# Designing a minibinder against a bacterial cupin domain-containing protein

Target sequence: MAGYYVDIEKRTRENKNFREVLFTGQLIQLVVMSLKPGEEIGLETYVDTDQYISVEDGNGKAIVDEIVYELKPGSALVIPAGTEYNIINTSTTEALKLSTVYIPPDYAEGTIDRTKSEGIGYGRGPDN

Starting binder sequence: DKIRVEAEAVEKDDTVDVTVTVYNDDEVILEATVEIPKKAGAVARAEIEEDGNRFYIEVWIDKNGNLYARAEVTIDGKKFIVQVFVEKVELQ

Backbone model:
């Protein structure tokens, strides 16, 4: 396997999907995210997965176990497994562009979530 | 809340039945079965509401036949996300 190469700054800035999985390895998963103005991930805890989150464009804040961190281009954040957190886009006009690494992988390979939530109800809803 | 997920698979000729069990503090709060085709990149999803809790279950098979179960469990407005490896299946 030749690995996976991407201009992550460009790819992250160009991404318009809420979440898109770029590469799924055995131990690591690379994902890009875009939060619309005022959008947030919502309070969540990954029970068994560490996260590294890098801000490529935009501004926001992270709440990690009630501690608030300002996010700006060049910010990085490590969220250990079991830690409750949220990411909030504080801009009213611009998107917040994130690249995220999950260790180990947590999303199905090739997942694309166009929006945080689709209509009334939840995200990638069943088509079954 | 200590959320834990276990999953068990029963292979059929062309599909797999995956039973996902979700525990909160060692008490079963969900048991659900999702059927998925034995194909690389297959994904099957279910959304369930039970006893005021919300569950999103995603079962998927990677390109090597590894089967995973992923649960998003919402209890009192708090979301917990867990993925477990289930088993390697024979791709069709």
């Amino acid at each position: 396997m030749a690995g996976y190469y991407v201009d992550i700054e460009k790819r992250t800035r160009e991404n318009k999907n809420f979440r898109e999985v770029l590469f799924t390895g055995q131990l690591i998963q690379l994902v890009v995210m875009s939060l619309k103005p005022g959008e947030e991930i919502g309070l969540e805890t990954y029970v068994d997965t560490d996260q590294y989150i890098s801000v490529e464009d935009g501004n926001g804040k992270a709440i990690v176990d009630e501690i608030v961190y300002e996010l700006k281009p060049g910010s990085a954040l490590v969220i250990p497994a079991g830690t409750e957190y949220n990411i909030i886009n504080t801009s009213t006009t611009e998107a917040l562009k994130l690249s995220t690494v999950y260790i180990p992988p947590d999303y199905a390979e090739g997942t694309i979530d166009r929006t945080k939530s689709e209509g009334i109800g939840y995200g990638r809803g069943p088509d079954n | 809340d200590k959320i834990r997920v276990e999953a068990e698979a029963v292979e059929k000729d062309d599909t797999v039945d995956v039973t996902v069990t979700v525990y909160n503090d060692d008490e079963v709060i969900l048991e659900a079965t999702v059927e998925i085709p034995k194909k690389a990149g297959a994904v099957a999803r279910a959304e369930i509401e039970e006893d005021g809790n919300r569950f999103y279950i995603e079962v998927w098979i990677d390109k090597n036949g590894n089967l995973y179960a992923r649960a998003e469990v919402t209890i009192d407005g708090k979301k917990f996300i867990v993925q477990v490896f289930v088993e390697k299946v024979e791709l069709q």

Every structure and every judgement of binding described here was predicted by computation rather than measured.

## E58Y, W60K and R70F

The first variant changed three binder residues. Glu58 grazed the target's Ala108 and Thr111, Trp60 lay against its Tyr107 and Ala108, and Arg70 formed a salt bridge with its Asp106 and hydrogen bonds to that loop.

Together the mutations were predicted to be very harmful, and the starting design remained the parent sequence. No reliable binding mode emerged. Phenylalanine cannot replace arginine's polar bonds, a plausible cause, though the mutations were not tested separately.

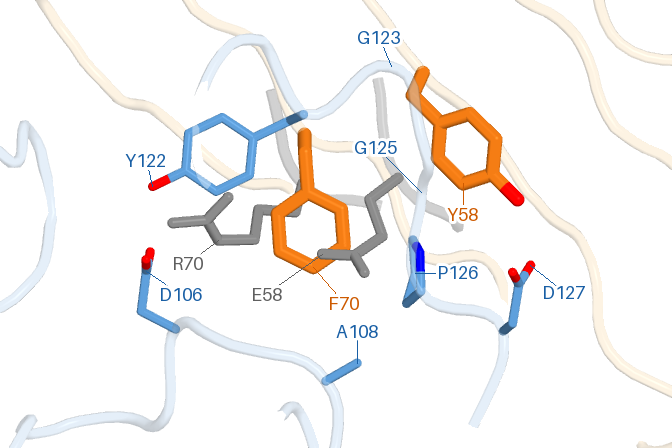
R70F and E58Y near the target's Asp106, Ala108 and Tyr122, with old side chains gray, new ones orange and target residues blue. Here and below, any dashes link polar atoms that lie close in one sampled model; the text goes by what most predictions agree on, which may be fewer bonds.

## E47Q, R54I and I81F

The binder's Glu47 brushed the target's Tyr122, and Arg54 packed against it. Ile81, in the binder's seventh strand, rested on the target's Glu44 and Tyr46 and made backbone hydrogen bonds to its Thr45 and Val47.

This set was predicted to be harmful and was dropped. Phe81 kept the isoleucine's contacts, but Gln47 and Ile54 had no stable partner, and the binder's Lys79 lost its salt bridge to Glu44. Either loss could have mattered.

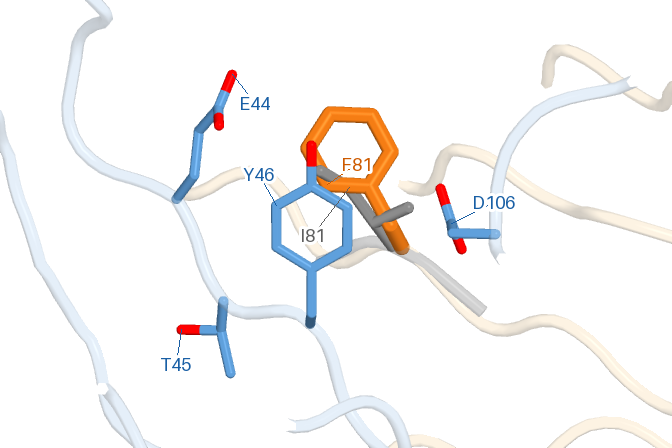
I81F beside the target's Glu44, Thr45 and Tyr46.

## K78I, I81P and Q83L

All three mutations fell in the seventh strand. Lys78 just reached the target's Glu84, Ile81 paired with the target's strand, and Gln83 lay on the target's Asp106 while hydrogen-bonding to the Pro105 backbone.

The prediction was severely harmful, so the parent sequence stayed. The binder could not be placed with confidence. Proline has no amide hydrogen and probably broke the strand pairing, while leucine could not supply glutamine's side-chain hydrogen bond.

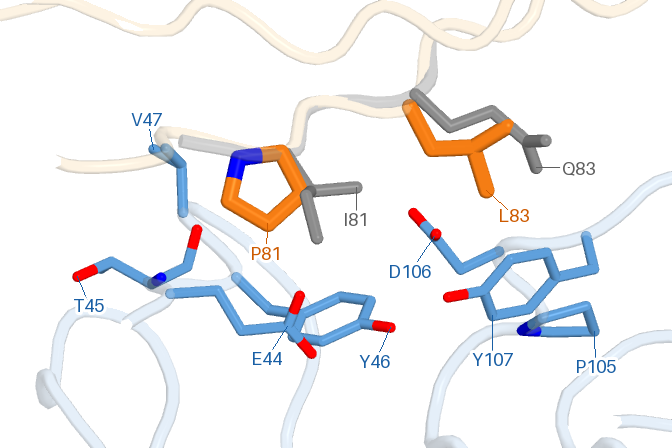
I81P and Q83L, overlaid on the parent's pose, with the target's Glu44 to Val47 and Pro105 to Tyr107.

## E47Y, Y56F and K78R

In the binder, Glu47 and Lys78 made only glancing contact with the target's Tyr122 and Glu84, respectively, while Tyr56 leaned on the target's Arg124.

The combination was predicted to be helpful and became the parent sequence. Tyr47 packed against Tyr122, Phe56 touched the target's Gly121 as well as Arg124, and Arg78 formed a salt bridge with Glu84. Firmer contacts at both edges of the site probably contributed, in unknown shares.

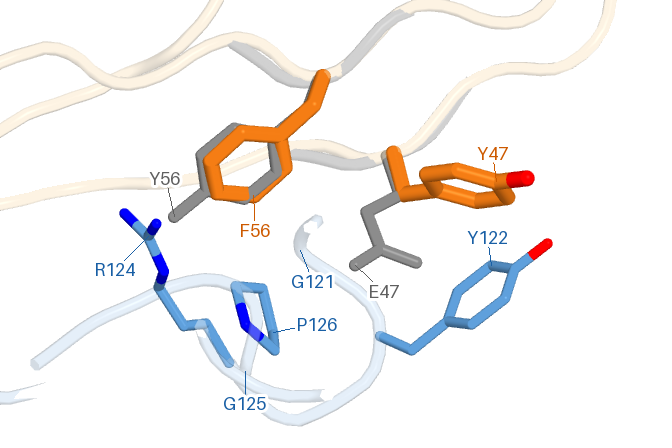
Y56F and E47Y beside the target's Gly121, Tyr122 and Arg124.

## R54S, K79F and I81L

Here the binder's Arg54 hydrogen-bonded to the target's Tyr122. Lys79 and Ile81 both paired with the target's strand, the lysine also forming a salt bridge with its Glu44.

These mutations, predicted to be harmful, were not kept. The backbone pairing survived, but Phe79 could not make the salt bridge and Ser54 scarcely reached Tyr122. The target's Arg124 swapped its salt bridge from the binder's Glu58 to Glu72, among other shifts. Losing the two basic side chains was the likeliest cost.

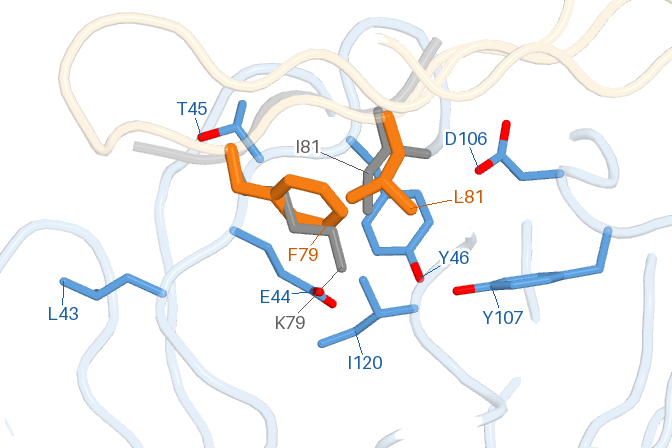
I81L and K79F along the target's Leu43 to Tyr46.

## W60L

Trp60, in the binder's fifth strand, covered the target's Tyr107 and Ala108. Replacing it with leucine was predicted to be harmless, with no clear gain, and the parent sequence kept tryptophan.

Leu60 touched only Ala108, and the binder's Arg70 no longer sat near the like charge of the target's Arg124. The large indole ring was apparently dispensable in this background.

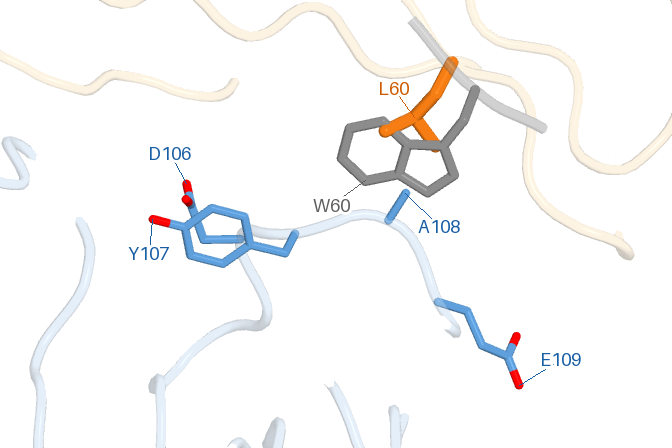
W60L beside the target's loop from Asp106 to Glu109.

## W60Y and R78H

This variant again altered the binder's Trp60, over the target's Tyr107 and Ala108, along with Arg78, the salt-bridge partner of the target's Glu84.

The pair was predicted to be helpful, and both mutations entered the parent sequence. Tyr60 touched just Ala108, whereas His78 nestled against the target's Leu43, Glu44 and Glu84 and hydrogen-bonded to its Thr45. The binder's Lys79 gained a backbone hydrogen bond to Leu43. The compact, polar ring may have let the strand pairing extend, although its effect was not isolated.

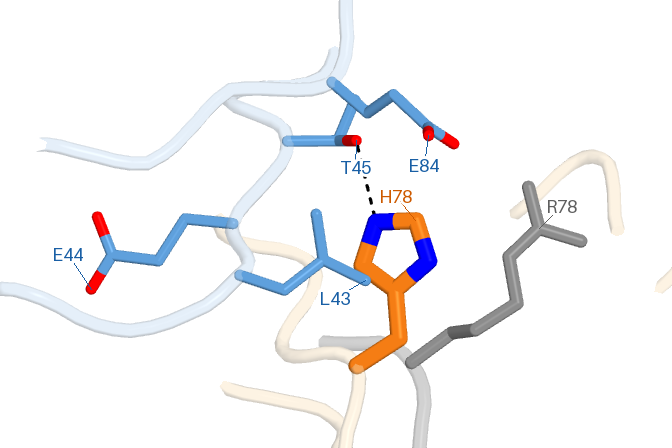
R78H among the target's Leu43, Glu44, Thr45 and Glu84.

## Y47F and K79E

The binder's Tyr47 lay on the target's Gly121 and Tyr122. Lys79 made backbone hydrogen bonds to the target's Leu43 and Thr45, plus its salt bridge with Glu44.

Predicted to be highly harmful, the pair was discarded. The model gave no dependable pose. Charge reversal was the natural suspect, since Glu79 would face the acidic Glu44, but the missing tyrosine hydroxyl could not be ruled out.

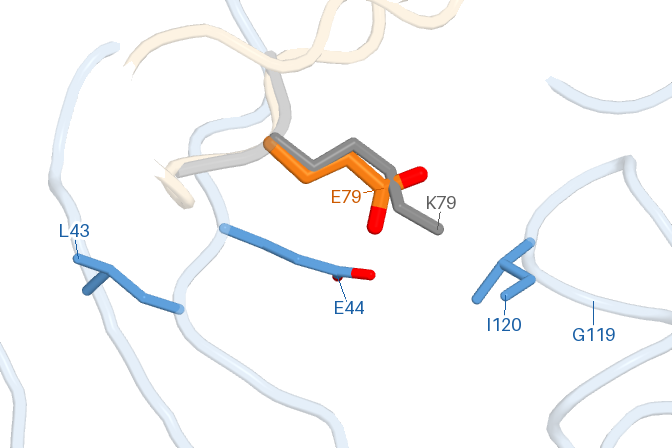
K79E, overlaid on the parent's pose, near the target's Leu43 and Glu44.

## R45H, H78R and V82K

The binder's Arg45 skimmed the target's Arg124, Gly125 and Asp127. His78 sat against the target's Leu43, Glu44, Thr45 and Glu84, and Val82 against its Val47.

The net effect was predicted to be harmful, leaving the parent sequence unchanged. His45 gained a hydrogen bond to the Arg124 backbone, and Lys82 a salt bridge with the target's Asp48. However, Arg78 made only its Glu84 salt bridge, and the backbone bond from the binder's Lys79 to Leu43 disappeared. The new contacts apparently did not make up for losing histidine.

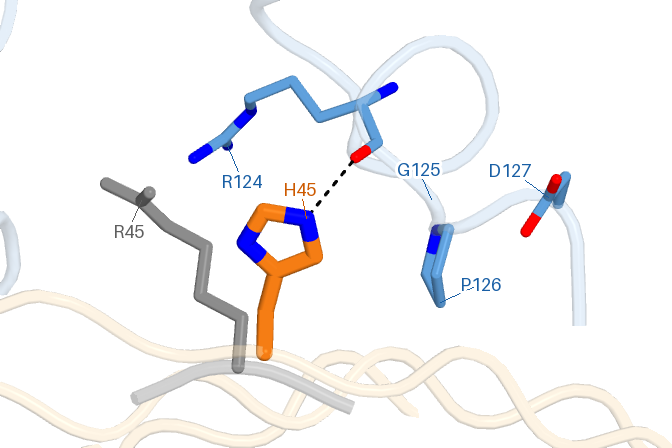
R45H beside the target's Arg124 to Asp127.

## I3M, E49M and E58L

The binder's Ile3 lightly touched the target's Val47, Glu49 had no consistent partner, and Glu58 formed a salt bridge with the target's Arg124.

This trio was predicted to be strongly harmful and was set aside. No convincing complex was found. Leucine would leave Arg124 without that counter-charge, but the contacts alone hardly explain so large an effect.

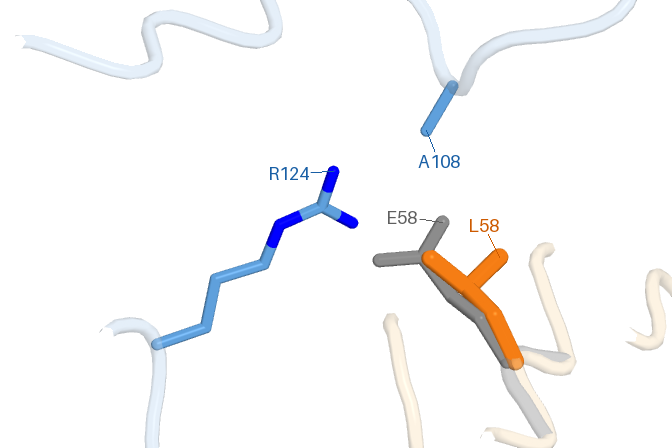
E58L, overlaid on the parent's pose, with the target's Ala108 and Arg124.

## Y47E and H78K

Both mutations restored starting residues. The binder's Tyr47 had packed against the target's Gly121 and Tyr122, and His78 against its Leu43, Glu44 and Glu84, with a hydrogen bond to Thr45.

Reverting them was predicted to be harmful, so both rings stayed. Glu47 still met Tyr122, but Lys78 only grazed Glu84, and the binder's Lys79 again lost its backbone bond to Leu43. That bond thus came and went with His78, suggesting that histidine supported it.

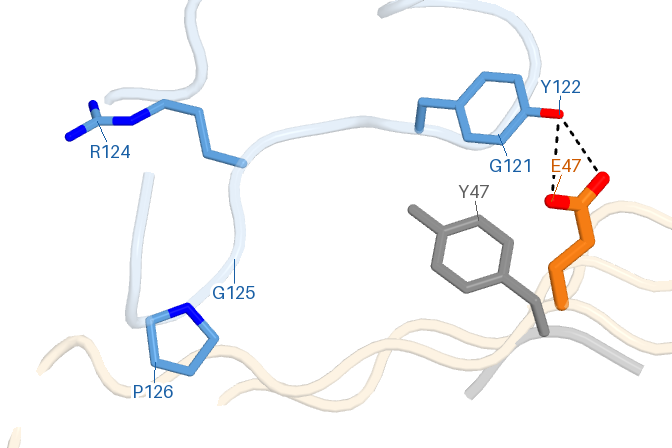
Y47E near the target's Gly121, Tyr122 and Arg124.

## A44G, Y47M and Y60L

On the binder, Ala44 was marginally in contact with the target's Asp127, Tyr47 rested on its Gly121 and Tyr122, and Tyr60 on its Ala108.

The variant was predicted to be very harmful and was not retained. Gly44 remained marginal, Met47 only brushed the target's Ile120 to Tyr122, and Leu60 had no lasting contact. Leucine had been tolerated at position 60 earlier, so the damage may have come from loosening two contacts at once, or from glycine destabilizing the binder's fourth strand.

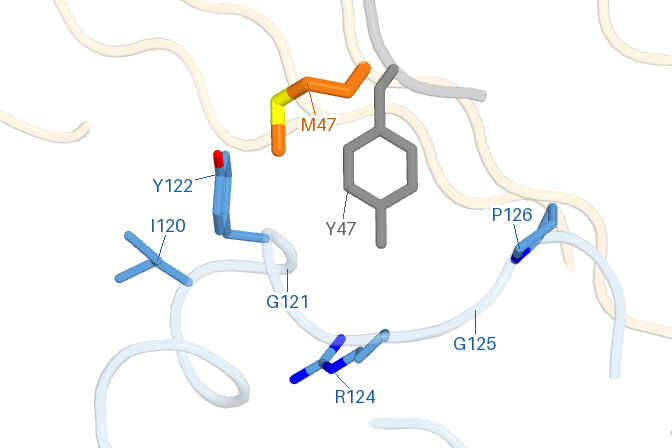
Y47M beside the target's Ile120, Gly121 and Tyr122.

## A44K, R54K and F80E

The binder's Ala44 lay at the fringe near the target's Asp127. Arg54 packed against and hydrogen-bonded to the target's Tyr122, and Phe80 lay on its Thr45.

A severely harmful effect was predicted, and the parent sequence stood. The binder's placement became uncertain. Glu80 would put a negative charge into the pairing strand, near an already acidic target segment, and lysine may not reproduce arginine's flat contact with Tyr122. Neither idea was tested alone.

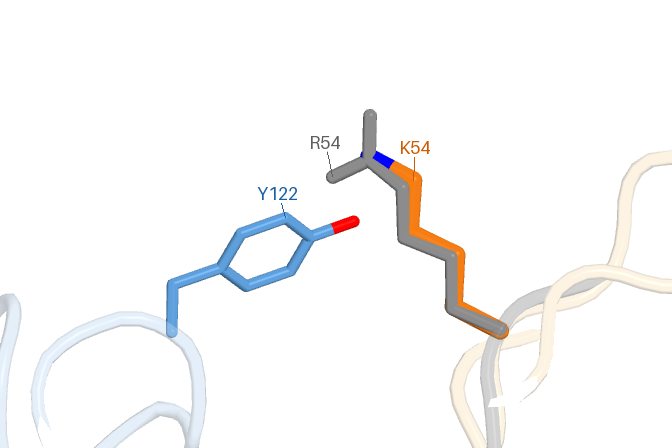
R54K, overlaid on the parent's pose, beside the target's Tyr122.

## Q83R

Gln83, in the binder's seventh strand, hydrogen-bonded to the backbone of the target's Pro105 and packed against its Asp106. Arginine here was predicted to be helpful and joined the parent sequence.

Arg83 kept both contacts and also packed against Pro105. The binder's Tyr60 now touched the target's Tyr107 and hydrogen-bonded to the backbone of Asp106 and Tyr107, while Arg70 gave up its hydrogen bonds to those residues. A longer, positive side chain probably suited this acidic loop, though it formed no salt bridge of its own.

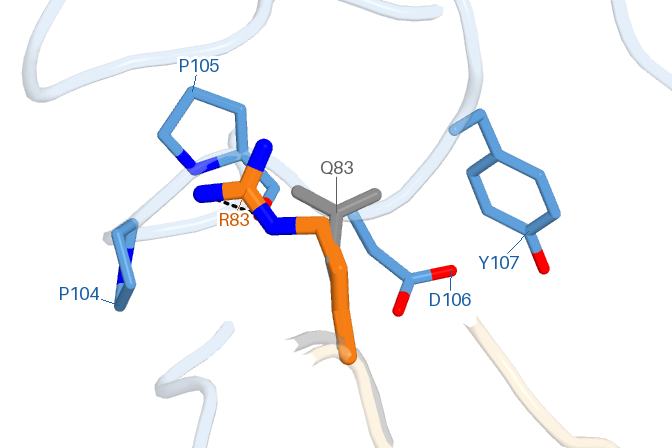
Q83R against the target's Pro104 to Tyr107.

## A46L, I81L and V82D

The binder's Ala46 just met the target's Pro126. Ile81 paired with the target's strand while resting on its Glu44 and Tyr46, and Val82 touched its Val47.

Overall the mutations were predicted to be harmless, but without a clear benefit they were not adopted. Leu46 made no persistent contact, and Leu81 reproduced the isoleucine's contacts. Asp82 still touched Val47 but approached the target's like-charged Asp48, a cost perhaps offset by the binder's Arg70 regaining its hydrogen bond to the Asp106 backbone.

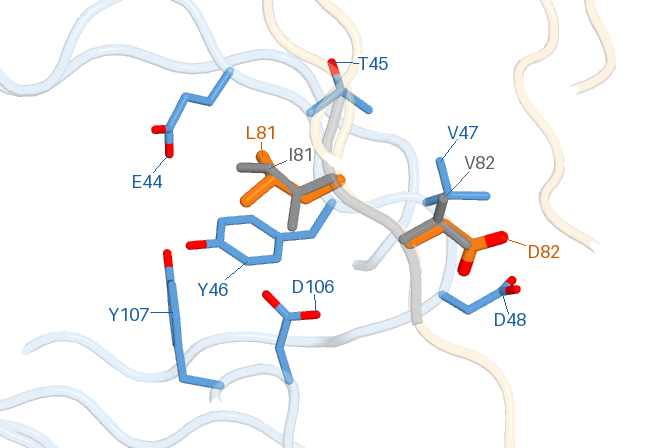
I81L and V82D along the target's Glu44 to Asp48.

## Y47L

In this parent sequence, the binder's Tyr47 lay against the target's Gly121 and Arg124. Leucine was predicted to be harmless, leaving the design about level, and tyrosine was retained.

Leu47 packed against the target's Tyr122 instead, and the binder's Tyr60 lost its hydrogen bond to the Tyr107 backbone. Position 47 apparently did not require an aromatic ring.

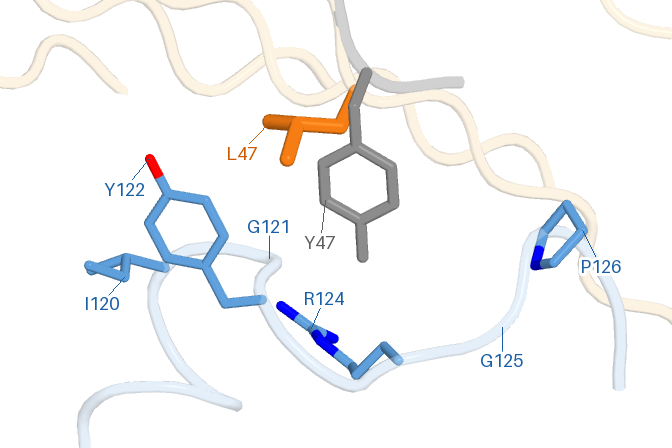
Y47L beside the target's Gly121, Tyr122 and Arg124.

## The final design

The best design was the Q83R variant, which differed from the start by E47Y, Y56F, W60Y, K78H and Q83R. It was predicted to be far better than the starting binder, with a confidently modelled interface.

Final binder sequence: DKIRVEAEAVEKDDTVDVTVTVYNDDEVILEATVEIPKKAGAVARAYIEEDGNRFFIEVYIDKNGNLYARAEVTIDGHKFIVRVFVEKVELQ

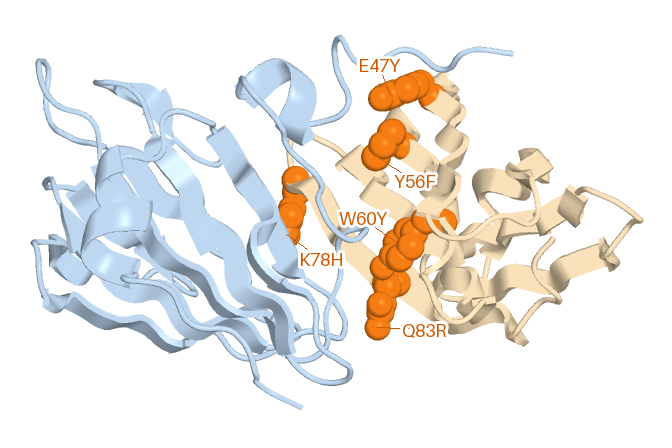
The final complex, with the target pale blue, the binder pale orange and side chains that differ from the start shown as orange spheres.

## What this target wants from a binder

The predictions favored a binder strand paired with the target's Leu43 to Val47, through the backbones of binder residues 79 and 81. Along that strand they favored histidine at 78, lysine at 79 facing the target's Glu44, phenylalanine at 80, and isoleucine or leucine at 81. Position 82 appeared more permissive.

At the target's Pro105 to Ala108 loop, the preferred binder residues were arginine at 83, arginine at 70 to pair with Asp106, and tyrosine at 60 to hydrogen-bond to the backbone. Near the target's Gly121 to Arg124, the best models had tyrosine or leucine at binder position 47 and phenylalanine at 56, and retained Arg54 and Glu58.

The changes to avoid were proline in the pairing strand, acidic residues at 79 or 80, and removal of the charges at 54, 58, 70 or 79. Each appeared only alongside other mutations, so these cautions are inferences from the predictions.